Mutating a minibinder against a Zophobas morio ricin B lectin domain

The chemical problem at this site is to cover a surface that mixes nonpolar side chains, charged groups and exposed backbone. A binder has to bury the first without leaving the others short of partners. The target is a ricin B lectin domain-containing protein from Zophobas morio, and the binder is a 63-residue miniprotein. All structures and binding outcomes described here are computed rather than measured.

Target sequence: MATASANVLHQTTQEDSIVIRSEKNDMVLTASSDSVFLERYNSSSSAQIWLVQSTLYGKIIVNVSNRKVLDVEGGAKTNNWITISRKGESTSQFWNINPDGTITNAGTNLALDVNMCNKLKLYPKHGKANQRFPIQLKNF

Starting binder: MDLWIYRVTLEGNRATVVVEVDGRRRTKRFRLSDREAEELRRAMGEDPPSMVTIFRLIRRKLQ

Co-folded model of the target and the binder:
């Protein structure tokens, strides 16, 4: 794991930096402390910028402001909340960013989902607007 | 250019993308060369899919 972790941190950030928008409410994934939530897009906020880094197990989605990774509290299970945490080896930290606009947990194919209260959870994939996340590529 | 990519589909050499360019949501259709179509098809078919690669290809086509 050490070699893969080091290589992930040395990738060129300009080419892999993205902002992740919810098609449901047009807000963007924003990190704060140990939480991730949806907030109005602010082009000056590093908390809204994510590095996408490839591994053998899927993508790691790293927040620029605090270097924590997109994760699932309690493991990759239906209805568990989306969080950010220190990078590790848990399968809850590996993702696919799909052409249909969904972002799915690589091990379970459960999807990132915005619920009725605009909170982020993991849920069975259906591909409707509350599971679609338009992406903008950013340069740093 | 302020580009958001919503969805990408590929049928043969025809790519259909749902994008937002400078605040305007649009559906764009591209007729791709055989080489471009194979590049896009490969990026979309990777496990896991390479959305960043797809984004850069689409951005090039829009310029």
């Amino acid at each position: 794991m050490a070699t893969a972790s080091a290589n992930v941190l040395h990738q060129t950030t300009q080419e892999d930096s993205i902002v992740i928008r919810s098609e449901k409410n047009d807000m963007v994934l924003t990190a704060s402390s140990d939480s991730v939530f949806l907030e109005r897009y602010n082009s000056s906020s590093s908390a809204q910028i994510w590095l996408v880094q490839s591994t053998l197990y899927g993508k790691i989605i790293v927040n620029v402001s605090n270097r924590k990774v997109l994760d699932v509290e309690g493991g990759a299970k239906t209805n568990n909340w989306i969080t950010i945490s220190r990078k590790g080896e848990s399968t809850s930290q590996f993702w696919n960013i799909n052409p249909d606009g969904t972002i799915t947990n690589a091990g379970t194919n459960l999807a990132l989902d915005v619920n009725m209260c605009n909170k982020l959870k993991l849920y069975p994939k259906h591909g409707k607007a509350n599971q679609r996340f338009p992406i903008q590529l950013k340069n740093f | 250019m302020d580009l958001w990519i919503y969805r990408v589909t590929l049928e043969g050499n025809r790519a259909t993308v749902v994008v937002e360019v400078d605040g305007r949501r649009r559906t764009k259709r591209f007729r791709l060369s055989d080489r471009e179509a194979e590049e896009l098809r490969r990026a979309m078919g990777e496990d896991p899919p390479s959305m960043v690669t797809i984004f850069r290809l689409i951005r090039r086509k829009l310029q």

In the starting model, the binder's first strand makes backbone hydrogen bonds from Ile5 to target Ile135 and from Val8 to target Pro99. Its second helix lies against target Leu137, and the preceding loop passes target Lys59 and Asn96. Each variant is built on the current lead, the best design so far, and compared with it. All mutations are in the binder.

1. P49E is predicted to be neutral. In the binder's loop, Pro49 rests against target Asn96 and Pro99, whereas the glutamate only grazes target Asp16. Binder Pro48 also loses contact with target Gly58. These loop contacts appear dispensable in the starting design, which remains the current lead.

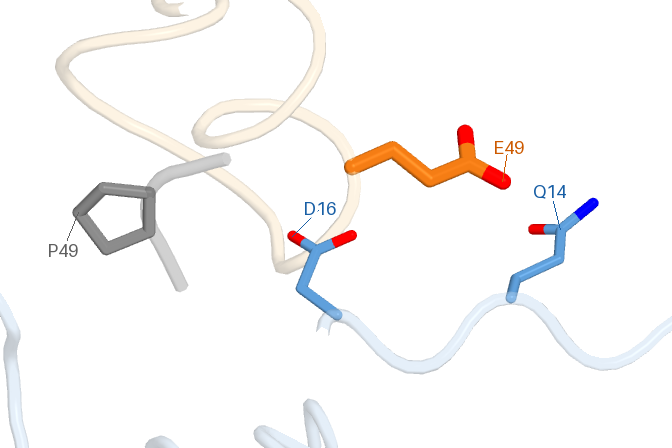
P49E near target Gln14 and Asp16, with the old binder overlaid on the new pose, the old side chain in gray, the new one in orange and target residues in blue. The close-ups each come from a single predicted structure, whose polar contacts are dashed; the text counts only contacts that most of the models share.

2. Y6F leaves predicted affinity essentially unchanged and is not kept. Removing the hydroxyl from this first-strand tyrosine costs a hydrogen bond to target Arg21, but the ring still lies against target Glu23 and Pro134. Binder Arg25 also comes near the like-charged Arg21. The ring probably matters more than its hydroxyl.

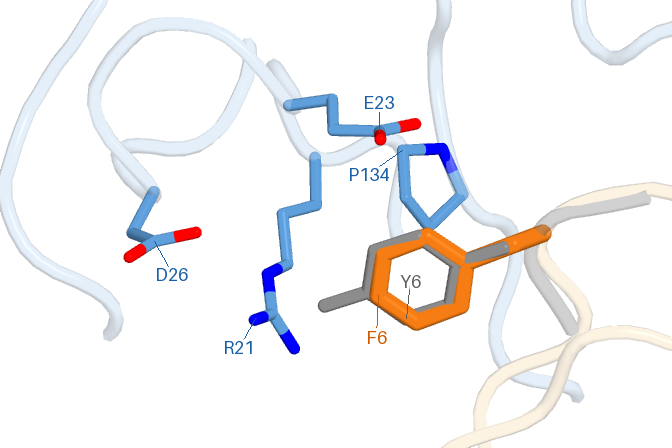
Y6F with target Arg21, Glu23, Asp26 and Pro134.

3. With W4L, predicted affinity decreases sharply. Trp4, on the first strand, nestles among target Val19, Arg21, Tyr41, Pro134, Ile135 and Gln136. The leucine variant cannot be placed reliably on the target, so its contacts are unknown. Leucine is hydrophobic too, but presumably too small to replace the broad, flat indole.

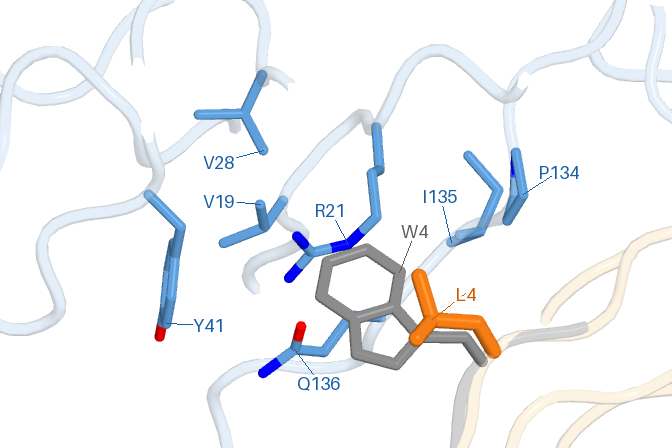
W4L with target Val19, Arg21, Val28, Tyr41 and Pro134 to Gln136.

4. V8F has no appreciable effect on predicted binding, and valine stays. The backbone hydrogen bond from this strand position to target Pro99 survives, as it does not require a particular side chain. The new ring touches Pro99 while binder Pro49 loses its contact there, so one interaction may simply replace another.

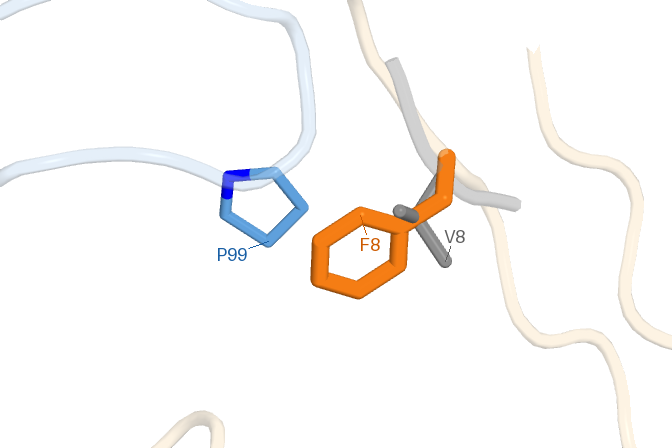
V8F beside target Pro99.

5. Y6W is predicted to impair binding. Like phenylalanine, tryptophan keeps the contacts with target Glu23 and Pro134 and gives up the hydrogen bond to target Arg21. Since phenylalanine tolerates that loss, the contacts alone do not explain the result. The larger ring may fit this spot less comfortably.

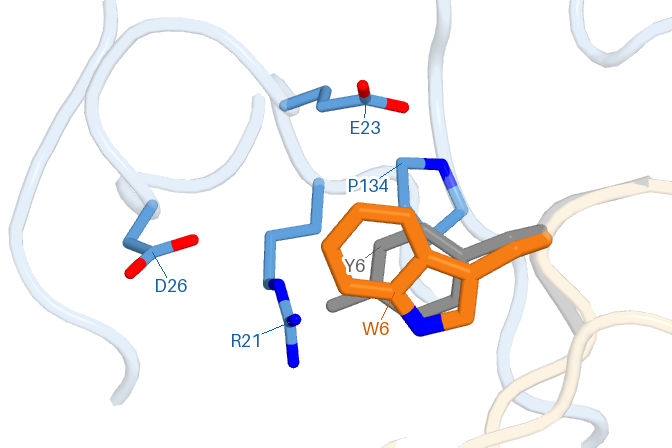
Y6W with target Arg21, Glu23, Asp26 and Pro134.

6. For P49M, predicted affinity holds steady. The proline's contacts with target Asn96 and Pro99 give way to glancing ones with target Asp16 and Ser54, and binder Pro48 again leaves target Gly58. A flexible nonpolar side chain thus fares much as glutamate does, and the lead is unchanged.

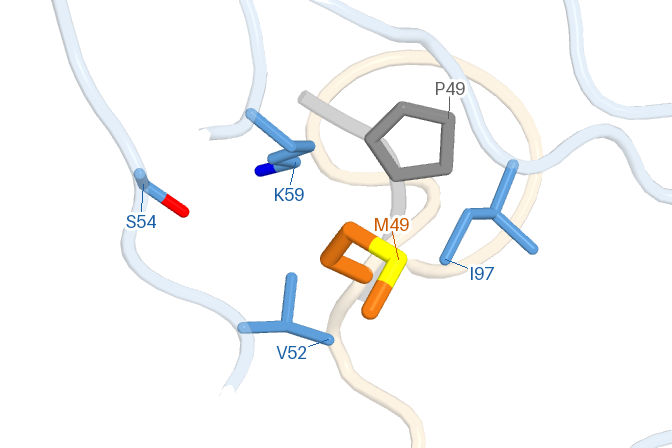
P49M, with the old binder overlaid on the new pose, near target Val52, Ser54, Lys59 and Ile97.

7. V52M is predicted to be neutral and is not carried forward. On the second helix, binder Val52 touches target Leu137, while the longer methionine reaches target Asp16 and Ile18 instead. Exchanging one nonpolar neighbor for another seems to be an even trade.

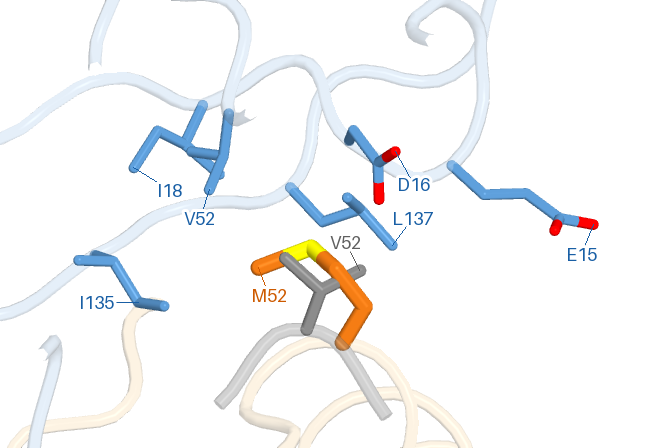
V52M with target Glu15, Asp16, Ile18, Val52, Ile135 and Leu137.

8. Predicted affinity decreases with R7I. Arg7, on the first strand, forms a salt bridge with target Glu23 and lies along target Asp100 and Arg132. Isoleucine keeps the latter contacts and removes the positive charge next to Arg132, but cannot pair with Glu23. The salt bridge appears to outweigh any repulsion.

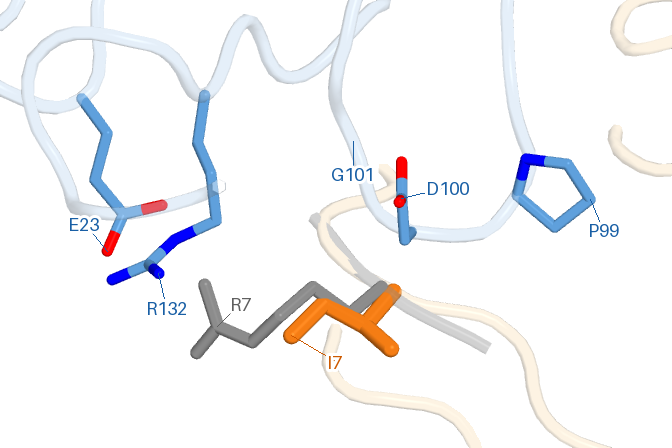
R7I with target Glu23, Pro99, Asp100, Gly101 and Arg132.

9. W4R is predicted to be strongly deleterious. The indole's contacts with target Val19, Arg21, Tyr41 and Pro134 to Gln136 are given up, and again no dependable model of the complex emerges. Arginine would bring positive charge close to Arg21, but since neutral leucine also fares badly, loss of the large aromatic surface is the likelier shared cause.

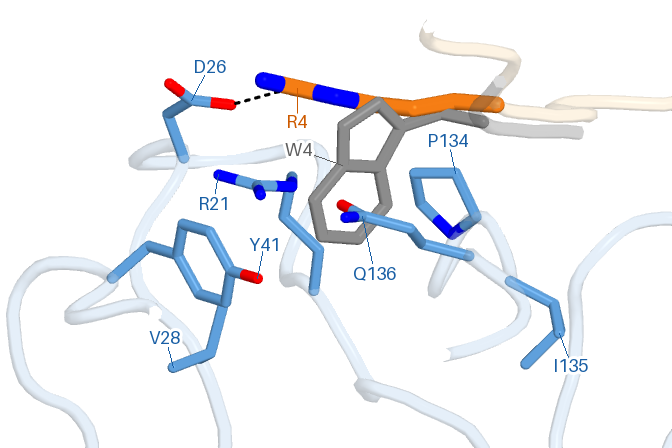
W4R with target Arg21, Asp26, Val28, Tyr41 and Pro134 to Gln136.

10. P48S is predicted to improve binding, and this variant becomes the current lead. Pro48 sits in the binder's loop against target Gly58, Lys59 and Asn96, while serine only brushes the last two. Elsewhere, binder Ile54 gains contact with target Pro99. Since the serine itself touches less, the benefit may be indirect, with a less constrained loop letting the adjoining helix settle.

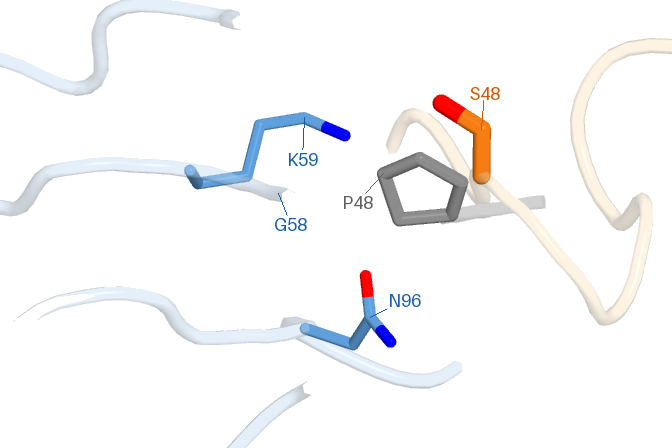
P48S with target Gly58, Lys59 and Asn96.

11. R7F, made on the new lead, is predicted to be deleterious. Phenylalanine still touches target Asp100, but loses the contact with target Arg132 and the salt bridge to target Glu23. An aromatic ring, like isoleucine, seems a poor substitute for a positive charge between acidic neighbors.

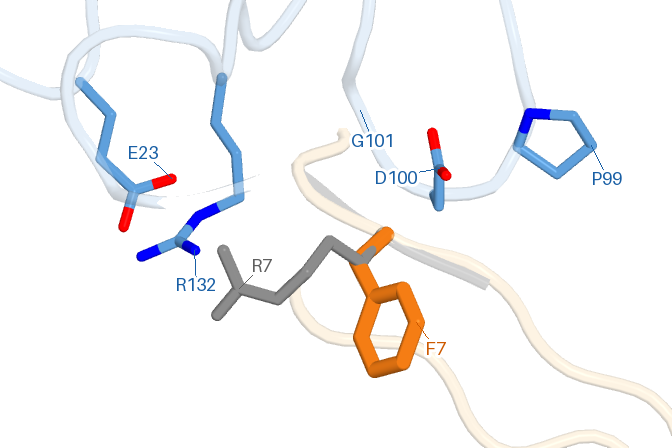
R7F with target Glu23, Pro99, Asp100, Gly101 and Arg132.

12. F55A makes little difference to predicted affinity and is not retained. On the second helix, Phe55 covers target Ile135, Gln136 and Leu137, of which alanine reaches only Leu137. Binder Met51 gains a backbone hydrogen bond with target Ile97, and binder Val52 trades Leu137 for target Ile18 and Val52. These adjustments may compensate for the missing ring.

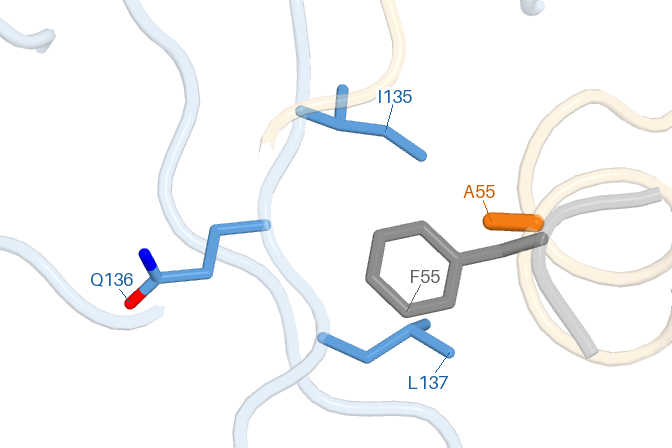
F55A with target Ile135, Gln136 and Leu137.

13. R7E lowers predicted affinity. Reversing the charge might seem to suit target Arg132, yet glutamate makes no salt bridge there and touches only target Asp100. It also brings negative charge to an already acidic spot. What it shares with isoleucine and phenylalanine is the lost pairing with target Glu23, the simplest explanation for all three results.

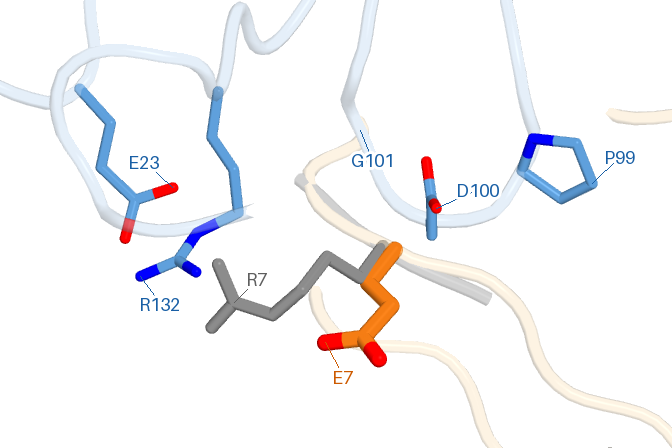
R7E with target Glu23, Pro99, Asp100, Gly101 and Arg132.

14. E20W is predicted to impair binding. Glu20 extends from the binder's second strand to form a salt bridge with target Arg21, which the tryptophan scarcely reaches. An indole can stack against arginine, but here a charge pair is lost with little in return, which probably accounts for the decrease.

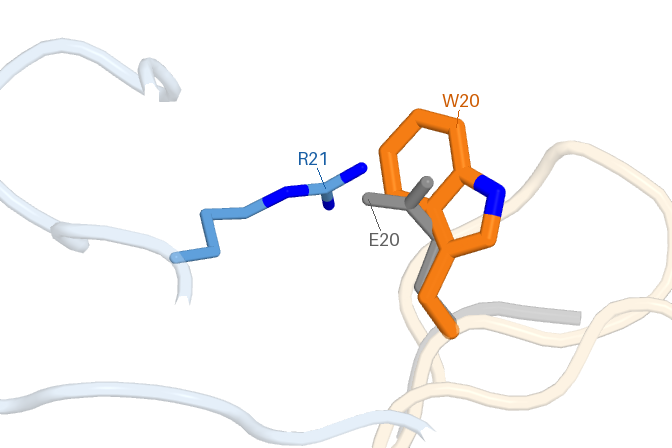
E20W beside target Arg21.

15. Predicted affinity increases with S50N, which joins P48S in the current lead. Neither serine nor asparagine at this loop position makes persistent contact with the target, and binder Ile54 loses its contact with target Pro99. The contacts do not explain the gain. Asparagine may favor a useful conformation where the loop enters the second helix.

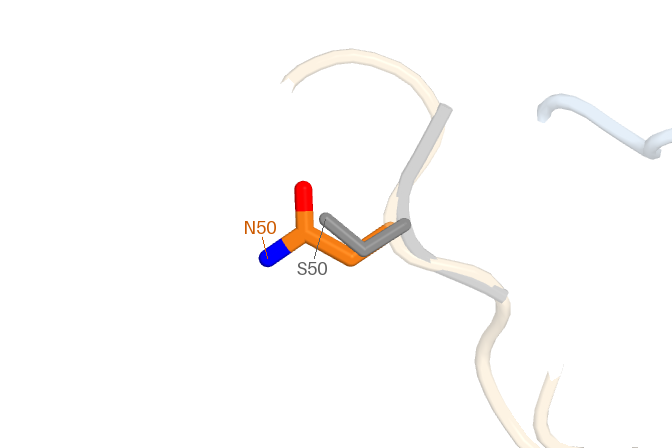
S50N, with no target residue close enough to be drawn.

16. V52R is predicted to be deleterious. In the current lead, binder Val52 lies against target Asp16 and Leu137. Arginine forms a salt bridge with Asp16 and hydrogen bonds to target Gln14 and Asn139, while binder Phe55, Arg56 and Arg59 meet target Phe140. However, binder Leu3 loses its backbone hydrogen bond to target Gln136, binder Met51 leaves target Pro99, and Arg56 loses its hydrogen bond to the backbone of target Glu15. Methionine is tolerated here in the starting design, so length alone is an unlikely cause. The new polar contacts may draw the helix into a less favorable position.

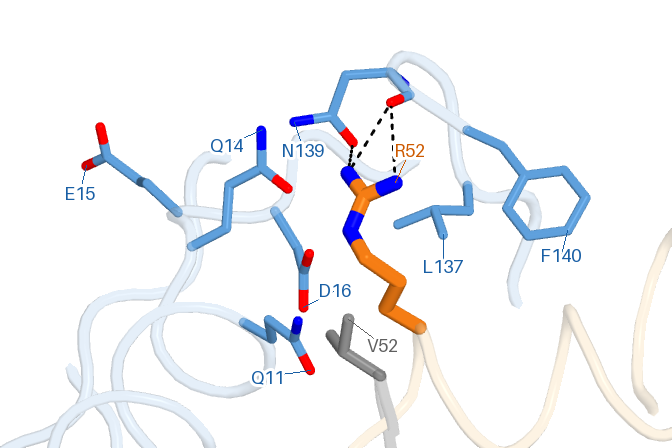
V52R with target Gln11, Gln14, Glu15, Asp16, Leu137, Asn139 and Phe140.

17. D47P is predicted to be neutral, so aspartate stays. This loop residue only skims target Asn96, and proline makes no lasting contact. Binder Met51 gains target Asn98 as a neighbor while binder Pro49 loses Asn96, consistent with a small rearrangement at the edge of the interface.

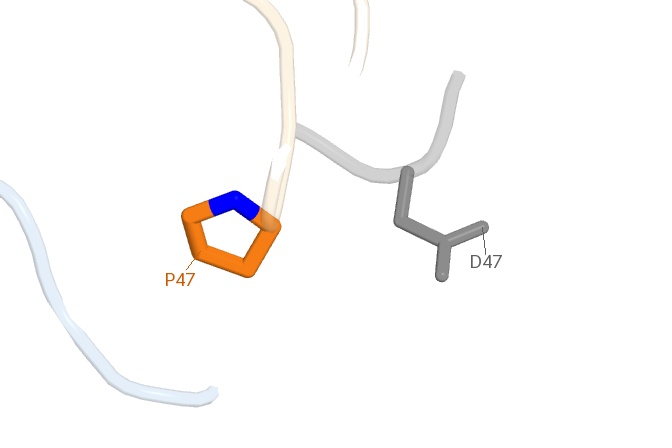
D47P, with the old binder overlaid on the new pose and no target residue close enough to be drawn.

18. P49M, now in the P48S/S50N background, decreases predicted affinity. Methionine preserves this position's backbone hydrogen bond to target Lys59 and its contact with target Pro99, exchanging target Asn96 for Ile97 and Asn98. But binder Met51 loses its contacts with Ile97 and Pro99, and binder Leu3 its backbone hydrogen bond to target Gln136. The same mutation is predicted to be neutral in the starting design, suggesting that in the altered loop the new methionine displaces Met51.

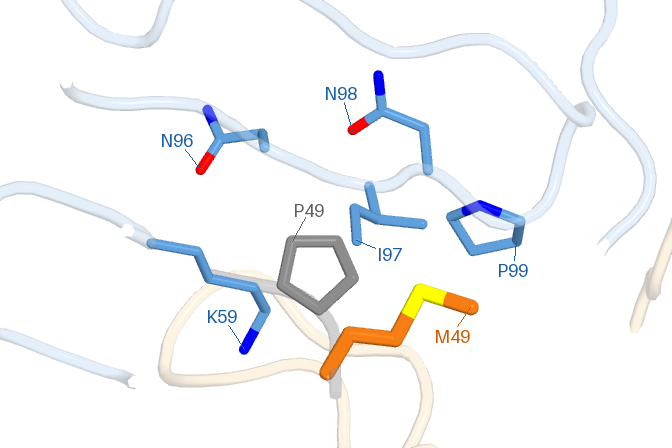
P49M with target Lys59, Asn96, Ile97, Asn98 and Pro99.

The best design is P48S/S50N. Its predicted binding is far better than that of the starting design, and its interface is modelled with confidence.

Final binder: MDLWIYRVTLEGNRATVVVEVDGRRRTKRFRLSDREAEELRRAMGEDSPNMVTIFRLIRRKLQ

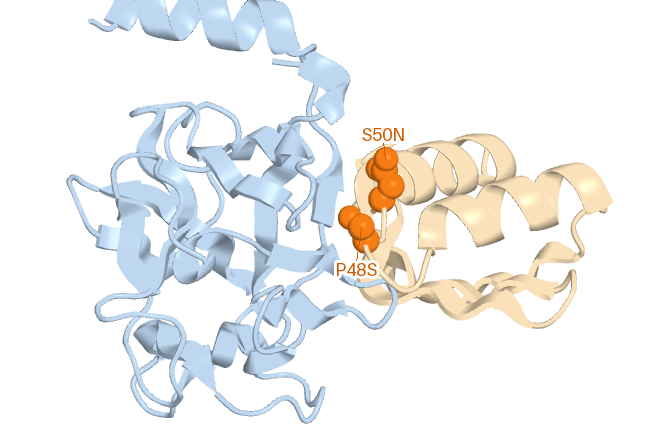
The final complex, with the target in pale blue, the binder in pale orange and the side chains changed by P48S/S50N as orange spheres.

For this target, the predictions favor a binder strand that hydrogen-bonds to the backbone of target Ile135 and Pro99 and presents the side chains that carry the interface. Binder position 4 wants tryptophan against target Val19, Arg21, Tyr41 and Pro134, and replacing it gives the largest predicted losses. Position 6 suits tyrosine or phenylalanine, but not the bulkier tryptophan. Position 7 favors arginine to pair with target Glu23, and position 20, on the next strand, favors glutamate to pair with target Arg21.

The binder's second helix is more forgiving, accepting valine or methionine at 52 and even alanine at 55, while Met51 lies over target Ile97 and Pro99. In the preceding loop, the predictions favor Ser48 and Asn50, probably for their effect on conformation, with Pro49 retained between them. They argue against trading the Arg7 or Glu20 salt bridges for hydrophobic bulk, reversing the charge at 7, or placing arginine at 52, where new contacts come at the expense of existing ones.